The target was a sigma 54-interacting transcriptional regulator from Enterobacteriaceae, possibly a single domain of it.

Target sequence: LNVLISGETGTGKELVAKAIHEASPRAVNPLVYLNCAALPESVAESELFGHVKGAVTGAISNRSGKFEMADNGTLFLDEIGELSLALQAKLLRVLQYGDIQRVGDDRSLRVDVRVLAAT

Starting nanobody, numbered sequentially along the chain: QVQLQESGGGLVQAGGSLRLSCKASGITSSPSFATWYRQAPGKERELVALISTVLPPRTVDSVKGRFTISRDNVQNTVYLEMNNLKPEDTAVYYCNALFRSVRGDYWGQGTQVTVSS

Predicted complex (target, then binder):
């Protein structure tokens, strides 16, 4: 279910990801985009996995992450190599089993997300 | 009954080299991803290296250029080649692996690496 898109940087990868999503059984469900290079490292974990109130500086409420937003759909992760090694390890566990934890919460949520990644 | 067994640790002088092995038994498929961690006395276990079917192998910055993670899917073994060892690399090294065919987060028992000056 997961696809790695290799190639040169540019808008062509986004078009390929959209075409893959639209040709898939998930075409009617969300296509969620995240550029991993556009985020500070301290923010990237919360963007991917969400957080509970008070879990990070400025967290005045609970927030769903990109994985939850993409549930039953597709998540396109551009520039995935820009994530720290620790975040890459956490991401790979999520790709394997579909369980996420919001930052600050020890409970797991099950998601069903097709991941398209680009470097 | 998947089991991981680390081997290849020992005592080595600073500047020396060791190759750690992590062999998986009780399963015929190779891991979808594997990591090496280390834990020095009184410290938290820390990630050292990662290899997967999806992303290129990587190591943490503190060992970049000195450690290399690799695997042999025929032998069902993950390796950590450690070169130019330093006393601060002294730790118990653990492998961790996930497999597509069985749900679980599998860990070995660890192998001691001691680097003397």
């Amino acid at each position: 279910l997961n696809v790695l898109i290799s190639g040169e940087t540019g808008t062509g990868k986004e078009l390929v990801a959209k075409a893959i999503h639209e040709a898939s059984p998930r075409a009617v469900n969300p296509l969620v985009y995240l550029n991993c290079a556009a985020l500070p490292e301290s923010v990237a974990e919360s963007e991917l996995f969400g957080h509970v109130k008070g879990a990070v500086t400025g967290a005045i409420s609970n927030r769903s992450g990109k994985f939850e937003m993409a549930d039953n759909g597709t998540l396109f992760l551009d520039e995935i190599g820009e994530l720290s090694l620790a975040l890459q390890a956490k991401l790979l566990r999520v790709l394997q089993y579909g369980d996420i934890q919001r930052v600050g919460d020890d409970r797991s949520l099950r998601v069903d997300v097709r991941v398209l990644a680009a470097t | 009954q998947v089991q991981l067994q680390e081997s290849g640790g020992g005592l080595v002088q600073a500047g020396g080299s060791l190759r750690l092995s992590c062999k998986a038994s009780g399963i015929t498929s190779s891991p979808s991803f594997a990591t090496w961690y280390r834990q020095a006395p009184g410290k938290e276990r820390e990630l050292v290296a990662l290899i997967s079917t999806v992303l290129p192998p990587r190591t943490v910055d503190s060992v970049k250029g000195r450690f290399t993670i690799s695997r042999d899917n025929v032998q069902n073994t993950v390796y950590l080649e450690m070169n130019n060892l330093k006393p601060e690399d002294t730790a118990v090294y653990y492998c961790n692996a996930l497999f597509r065919s069985v749900r679980g987060d599998y860990w070995g028992q660890g192998t001691q690496v001691t680097v003397s000056s």

Every structure and every effect on binding described here came from computation, not experiment.

The first mutant changed the binder's serine 52 to lysine and phenylalanine 99 to proline. Ser52, in CDR2, lay against target Leu92, while the backbone of Phe99, in CDR3, hydrogen-bonded to target Gln96. With both edits in place, binding was expected to decrease relative to the starting design, which remained the reference. Lys52 kept the Leu92 contact and bonded to Gln96, and Pro99 made a backbone bond to target Tyr97 instead. Proline restricts the backbone and may have shifted the loop, but the two effects could not be separated.

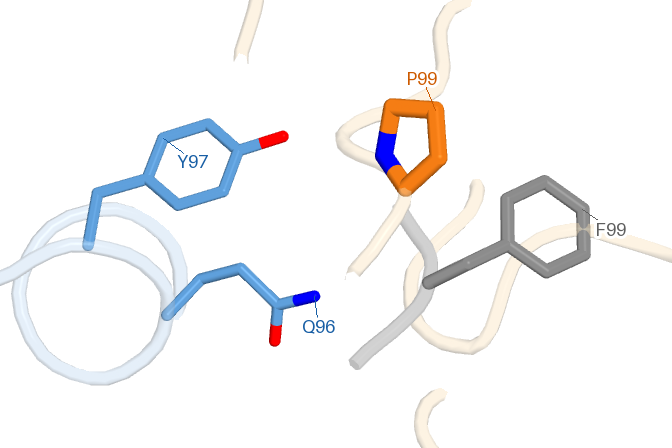
Phenylalanine 99 to proline beside target Gln96 and Tyr97, with the old side chain gray, the new one orange and target residues blue. These views use one predicted model apiece and draw its polar contacts as dashes; only those that persist from model to model count as bonds in the text.

The next mutant changed phenylalanine 33 to leucine and glycine 104 to threonine. Phe33, in CDR1, rested on target Ala89, Leu92 and Arg93, and the backbone of Gly104, in CDR3, bonded to target Tyr97. Introducing these edits greatly decreased the predicted affinity. No reliable complex emerged, leaving it unclear whether the lost ring or the added bulk in CDR3 mattered more.

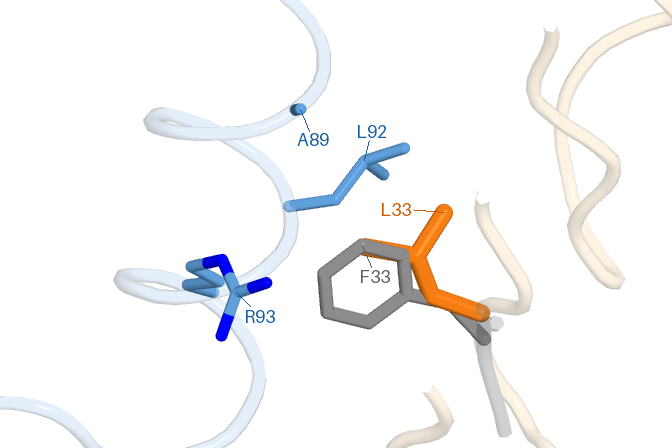
Phenylalanine 33 to leucine, with target Ala89, Leu92 and Arg93.

Leucine 50 to alanine altered a CDR2 residue that sat against Leu85, Ala89 and Leu92 on a target helix. With this edit, the modelled association seemed to deteriorate sharply. The binder could no longer be placed with confidence. A methyl group probably could not cover the nonpolar patch that leucine had filled.

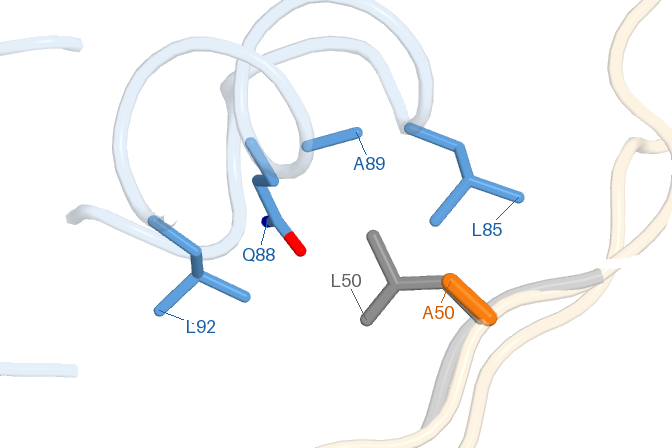
Leucine 50 to alanine, with target Leu85, Gln88, Ala89 and Leu92.

Another mutant combined phenylalanine 33 to arginine with arginine 103 to glutamine. Phe33 covered target Ala89, Leu92 and Arg93. Arg103, in CDR3, leaned on target Tyr97 and formed a salt bridge with target Asp99, although it also lay near the like charge of target Arg110. According to the model, the pair likely diminished binding severely. The binding geometry was left uncertain. A positive charge beside target Leu92 and Arg93 would plausibly be unwelcome, but the edit at 103 could also have contributed.

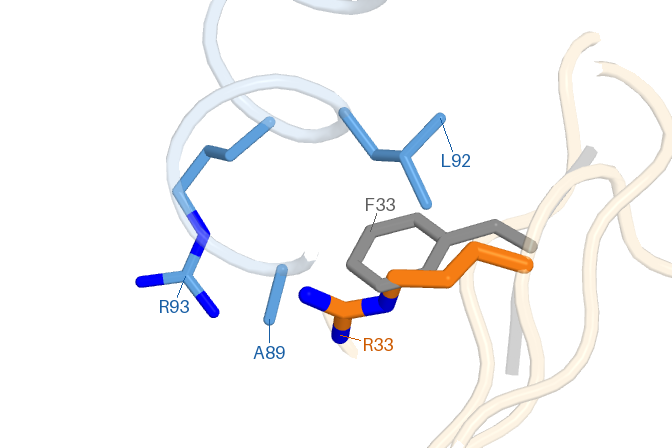
Phenylalanine 33 to arginine, with target Ala89, Leu92 and Arg93.

Phenylalanine 99 to leucine replaced the side chain of a residue that held target Gln96 through its backbone. The edit greatly weakened predicted binding, and no dependable arrangement of the partners was found. The contacts did not explain this, since leucine offers the same backbone groups. The ring may have helped to shape CDR3.

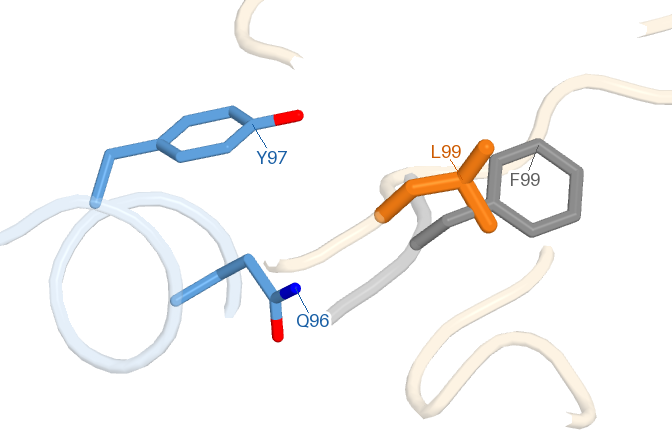
Phenylalanine 99 to leucine, with target Gln96 and Tyr97.

Leucine 98 to phenylalanine was then paired with arginine 103 to glutamine. Leu98, in CDR3, nestled among target Arg93, Gln96 and Tyr97, and Arg103 engaged target Tyr97 and Asp99. For this mutant, binding was expected to fall below that of the reference. Phe98 no longer met Arg93, and Gln103 lost the salt bridge and only grazed Tyr97. The backbone bond from binder Phe99 to Gln96 also disappeared. Either crowding by the ring or the loss of charge could have been responsible.

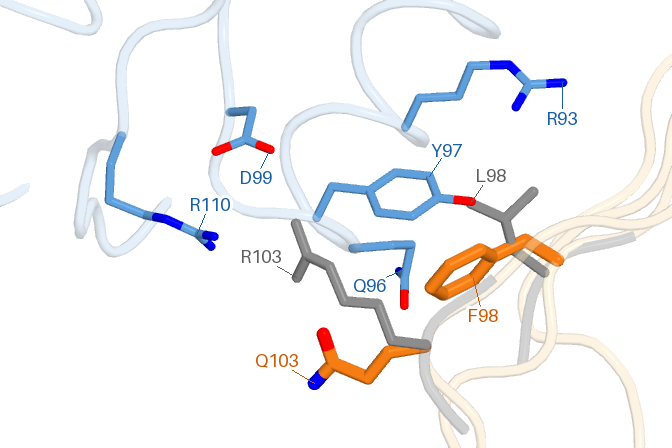
Leucine 98 to phenylalanine and arginine 103 to glutamine, with target Arg93, Gln96, Tyr97, Asp99 and Arg110.

Phenylalanine 33 to tyrosine and serine 52 to leucine changed two binder residues that both touched target Leu92. Introducing them lowered the predicted affinity substantially. The model settled on no trustworthy complex. Both edits added bulk around the same target side chain, so crowding was a possible cause, though neither was tested alone.

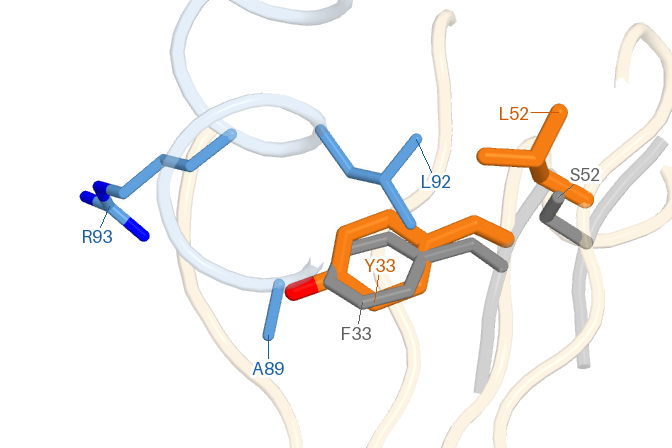
Phenylalanine 33 to tyrosine and serine 52 to leucine, with target Ala89, Leu92 and Arg93.

A further mutant joined phenylalanine 99 to leucine with arginine 100 to serine. Phe99 made its backbone bond to target Gln96, which Arg100 only brushed. With these edits, the computed association seemed to deteriorate badly, and the binder's position was again unresolved. Leu99 alone had produced such a loss, so the result showed little about Ser100 except that it offered no rescue.

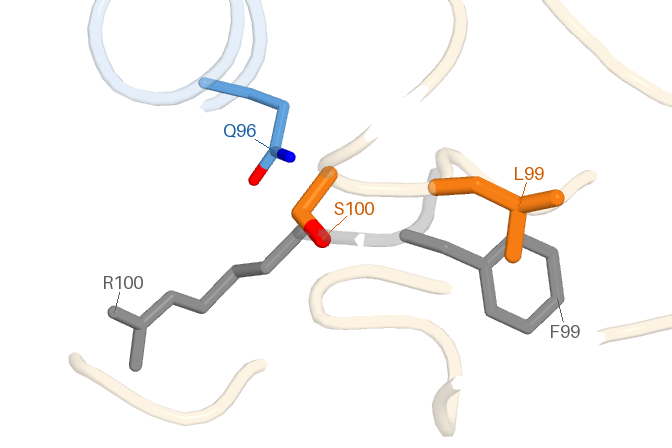
Phenylalanine 99 to leucine and arginine 100 to serine, with target Gln96.

Arginine 58 to glycine removed a CDR2 side chain that lay across target Leu85 and Gln88 and hydrogen-bonded to Gln88 and to the backbone of target Leu83. From what the model said, the edit likely enhanced binding, and this mutant became the reference. Gly58 scarcely reached Leu85, but binder Val60 now met that residue and framework Leu47 gained target Ala86. Binder Phe33 lost its contact with target Ala89, and Ser52 its contact with Leu92. Removing a long, charged side chain may have let the binder settle better on the nonpolar end of the helix, outweighing the lost hydrogen bonds.

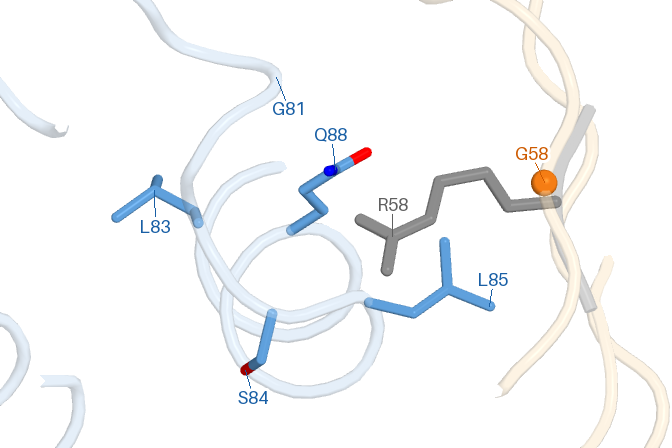
Arginine 58 to glycine, with target Gly81, Leu83, Ser84, Leu85 and Gln88.

On that background, glycine 58 to arginine was combined with glycine 104 to glutamine. Gly58 was at the edge of target Leu85, and Gly104 made its backbone bond to target Tyr97. The pair weakened predicted binding markedly. Arg58 recovered its bond to target Leu83, but binder Leu47 left target Ala86, and Gln104 kept only a glancing contact with Tyr97. Undoing the previous gain probably explained part of the loss, and the missing bond at 104 may have added to it.

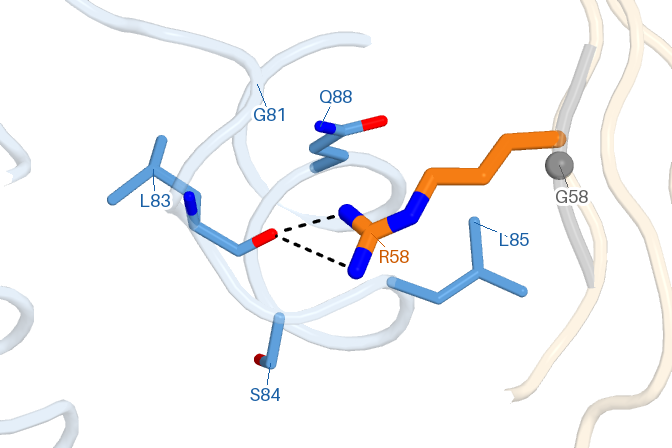
Glycine 58 to arginine, with target Gly81, Leu83, Ser84, Leu85 and Gln88.

Leucine 98 to valine shortened the side chain lying among target Arg93, Gln96 and Tyr97. Binding was expected to stay about level with the reference, and the edit was not kept. Val98 retained only the Gln96 contact, which suggested that leucine's longer reach had contributed little.

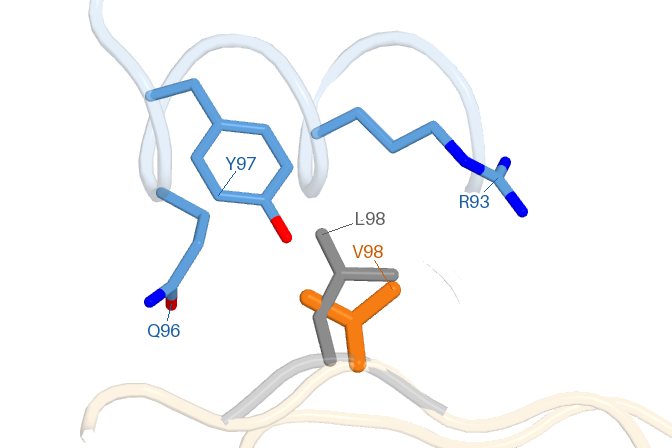
Leucine 98 to valine, with target Arg93, Gln96 and Tyr97.

Glycine 104 to leucine placed a side chain on the residue whose backbone bonded to target Tyr97. Introducing it decreased the predicted affinity. Leu104 made little contact with Tyr97, and the backbone bond passed to binder Asp105. Glycine probably allowed a close approach that was harder to achieve with a side chain present.

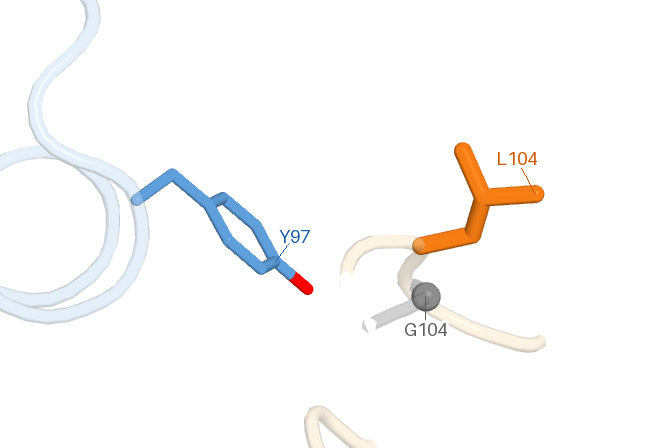
Glycine 104 to leucine, with target Tyr97.

The following mutant changed serine 30 to asparagine and valine 54 to phenylalanine. Ser30, in CDR1, had no steady contact with the target, and Val54, in CDR2, just skimmed target Leu4 and Leu92. With these edits, the modelled association seemed to improve, and both were carried into the new reference. Phe54 reached Asn2, Val3, Leu4, Val115 and Ala117 on the target's strands, as well as Leu92 and Leu95 on its helix. Binder Pro56 also came against Leu4, and Ser52 regained Leu92. Asn30 remained out of contact, so the likelier source of the gain was the ring filling a largely hydrophobic pocket, although the edits were not separated.

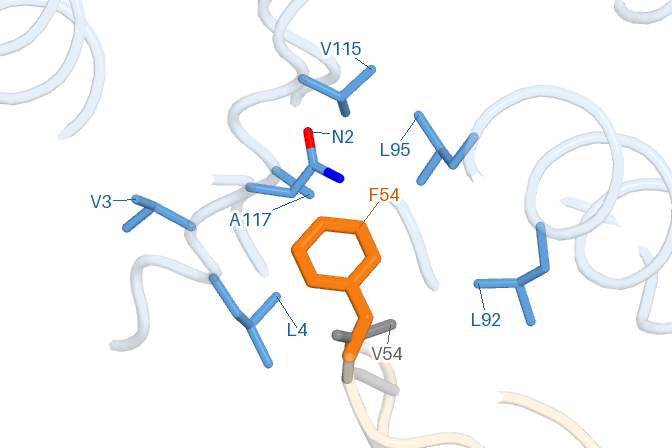
Valine 54 to phenylalanine, with target Asn2, Val3, Leu4, Leu92, Leu95, Val115 and Ala117.

Serine 32 to phenylalanine was then made together with leucine 98 to valine. Ser32, in CDR1, hydrogen-bonded to target Gln96, and Leu98 touched target Arg93, Gln96 and Tyr97. The model indicated that the pair likely enhanced binding, and this mutant became the reference. Phe32 spread over target Leu92, Leu95 and Gln96, while Val98 touched only Gln96. Binder Arg100 gained hydrogen bonds to Gln96 and the backbone of Leu95, and binder Asp105 gained one to Tyr97. Because Val98 had been neutral on an earlier background, the ring's coverage of the helix was the probable cause, though the smaller valine may have made room for it.

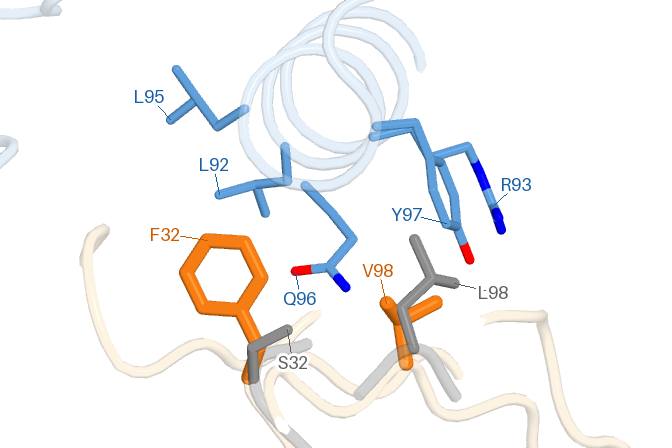
Serine 32 to phenylalanine and leucine 98 to valine, with target Leu92, Arg93, Leu95, Gln96 and Tyr97.

Arginine 103 to lysine and glycine 104 to histidine changed neighbours that held target Tyr97, the first by packing and the second by a backbone bond. The pair had no appreciable effect on predicted binding and was not adopted. Both new residues made only slight contact with Tyr97, but the backbones of binder Arg100 and Val102 bonded to target Gln96. Those bonds may have compensated, so glycine was not indispensable in this setting.

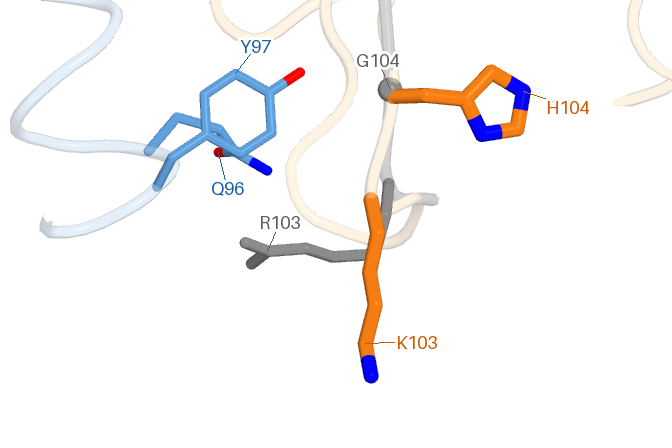
Arginine 103 to lysine and glycine 104 to histidine, with target Gln96 and Tyr97.

Threonine 59 to methionine altered a CDR2 residue on the fringe of target Leu85. Binding was expected to remain much like that of the reference, which was retained. Met59 stayed just as peripheral, so its extra length apparently found nothing to cover.

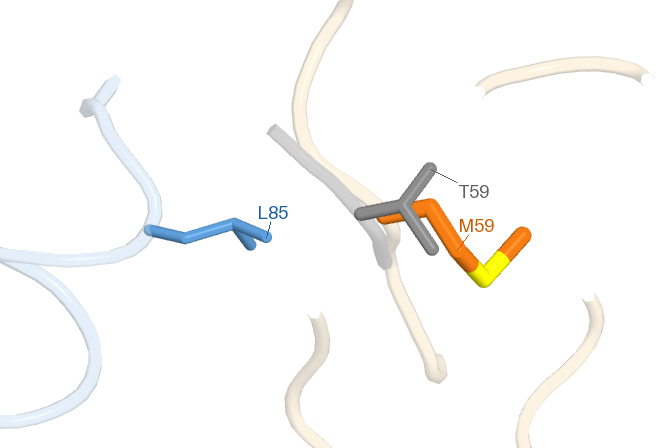
Threonine 59 to methionine, with target Leu85.

Phenylalanine 33 to isoleucine replaced a ring that by now rested on target Leu92 and Arg93. Introducing the edit left the predicted affinity essentially unchanged, and Phe33 stayed in the reference. Ile33 made the same contacts, suggesting that a nonaromatic hydrophobic group was enough here. The earlier losses with leucine, arginine and tyrosine had each involved a second edit and a different background.

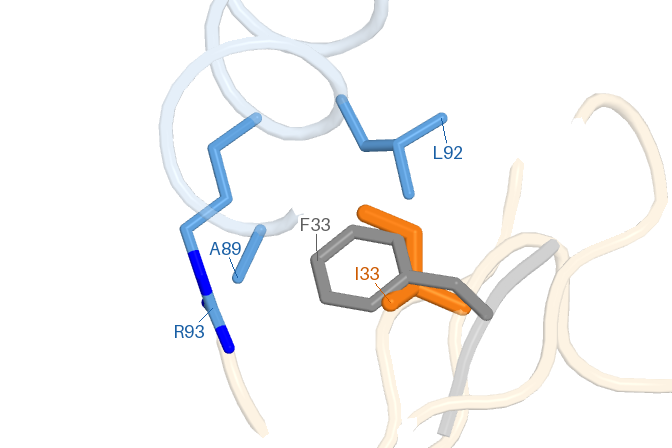
Phenylalanine 33 to isoleucine, with target Ala89, Leu92 and Arg93.

Phenylalanine 54 to glycine was combined with arginine 103 to glutamine. Phe54 occupied the pocket between the target's strands and helix, and Arg103 lay against target Tyr97. With these edits, the computed association seemed to deteriorate, and the reference stood. Gln103 preserved the Tyr97 contact, whereas Gly54 hardly reached target Leu4. Binder Pro56 lost Leu4 too, and binder Leu55 lost target Gln88. The emptied pocket was the more plausible cause.

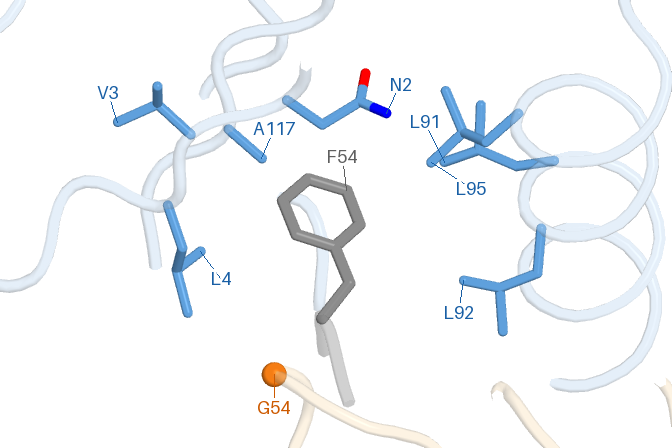
Phenylalanine 54 to glycine, with target Asn2, Val3, Leu4, Leu91, Leu92, Leu95 and Ala117.

The best design overall carried serine 30 to asparagine, serine 32 to phenylalanine, valine 54 to phenylalanine, arginine 58 to glycine and leucine 98 to valine. It was predicted to bind far better than the starting nanobody, with a confidently modelled interface.

Final sequence: QVQLQESGGGLVQAGGSLRLSCKASGITSNPFFATWYRQAPGKERELVALISTFLPPGTVDSVKGRFTISRDNVQNTVYLEMNNLKPEDTAVYYCNAVFRSVRGDYWGQGTQVTVSS

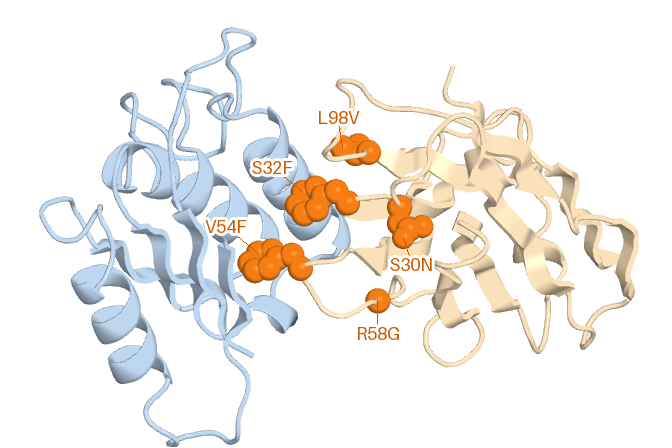
The final complex, with the target pale blue, the binder pale orange and the side chains that differ from the start as orange spheres.

For this target, the predictions favored hydrophobic coverage of the helix from Leu85 to Tyr97 and of the pocket beside it. Binder residues Phe32, Phe33, Leu50, Ser52, Phe54 and Leu55 converged on target Leu92. The better designs had leucine at 50, an aromatic ring at 54 reaching the strands, and another at 32 covering target Leu95 and Gln96. Position 33 accepted phenylalanine or isoleucine, position 98 leucine or valine, and position 58 did better with glycine than with arginine.

CDR3 supplied the polar contacts, with binder Asn96 and Asp105 engaging target Arg93, Phe99 and Arg100 engaging target Gln96, and Gly104 and Asp105 engaging target Tyr97. The predictions favored keeping phenylalanine at 99 and, less strictly, glycine at 104. They argued against shrinking position 50 to alanine, emptying the pocket at 54, restoring arginine at 58, or placing leucine at 99 or 104.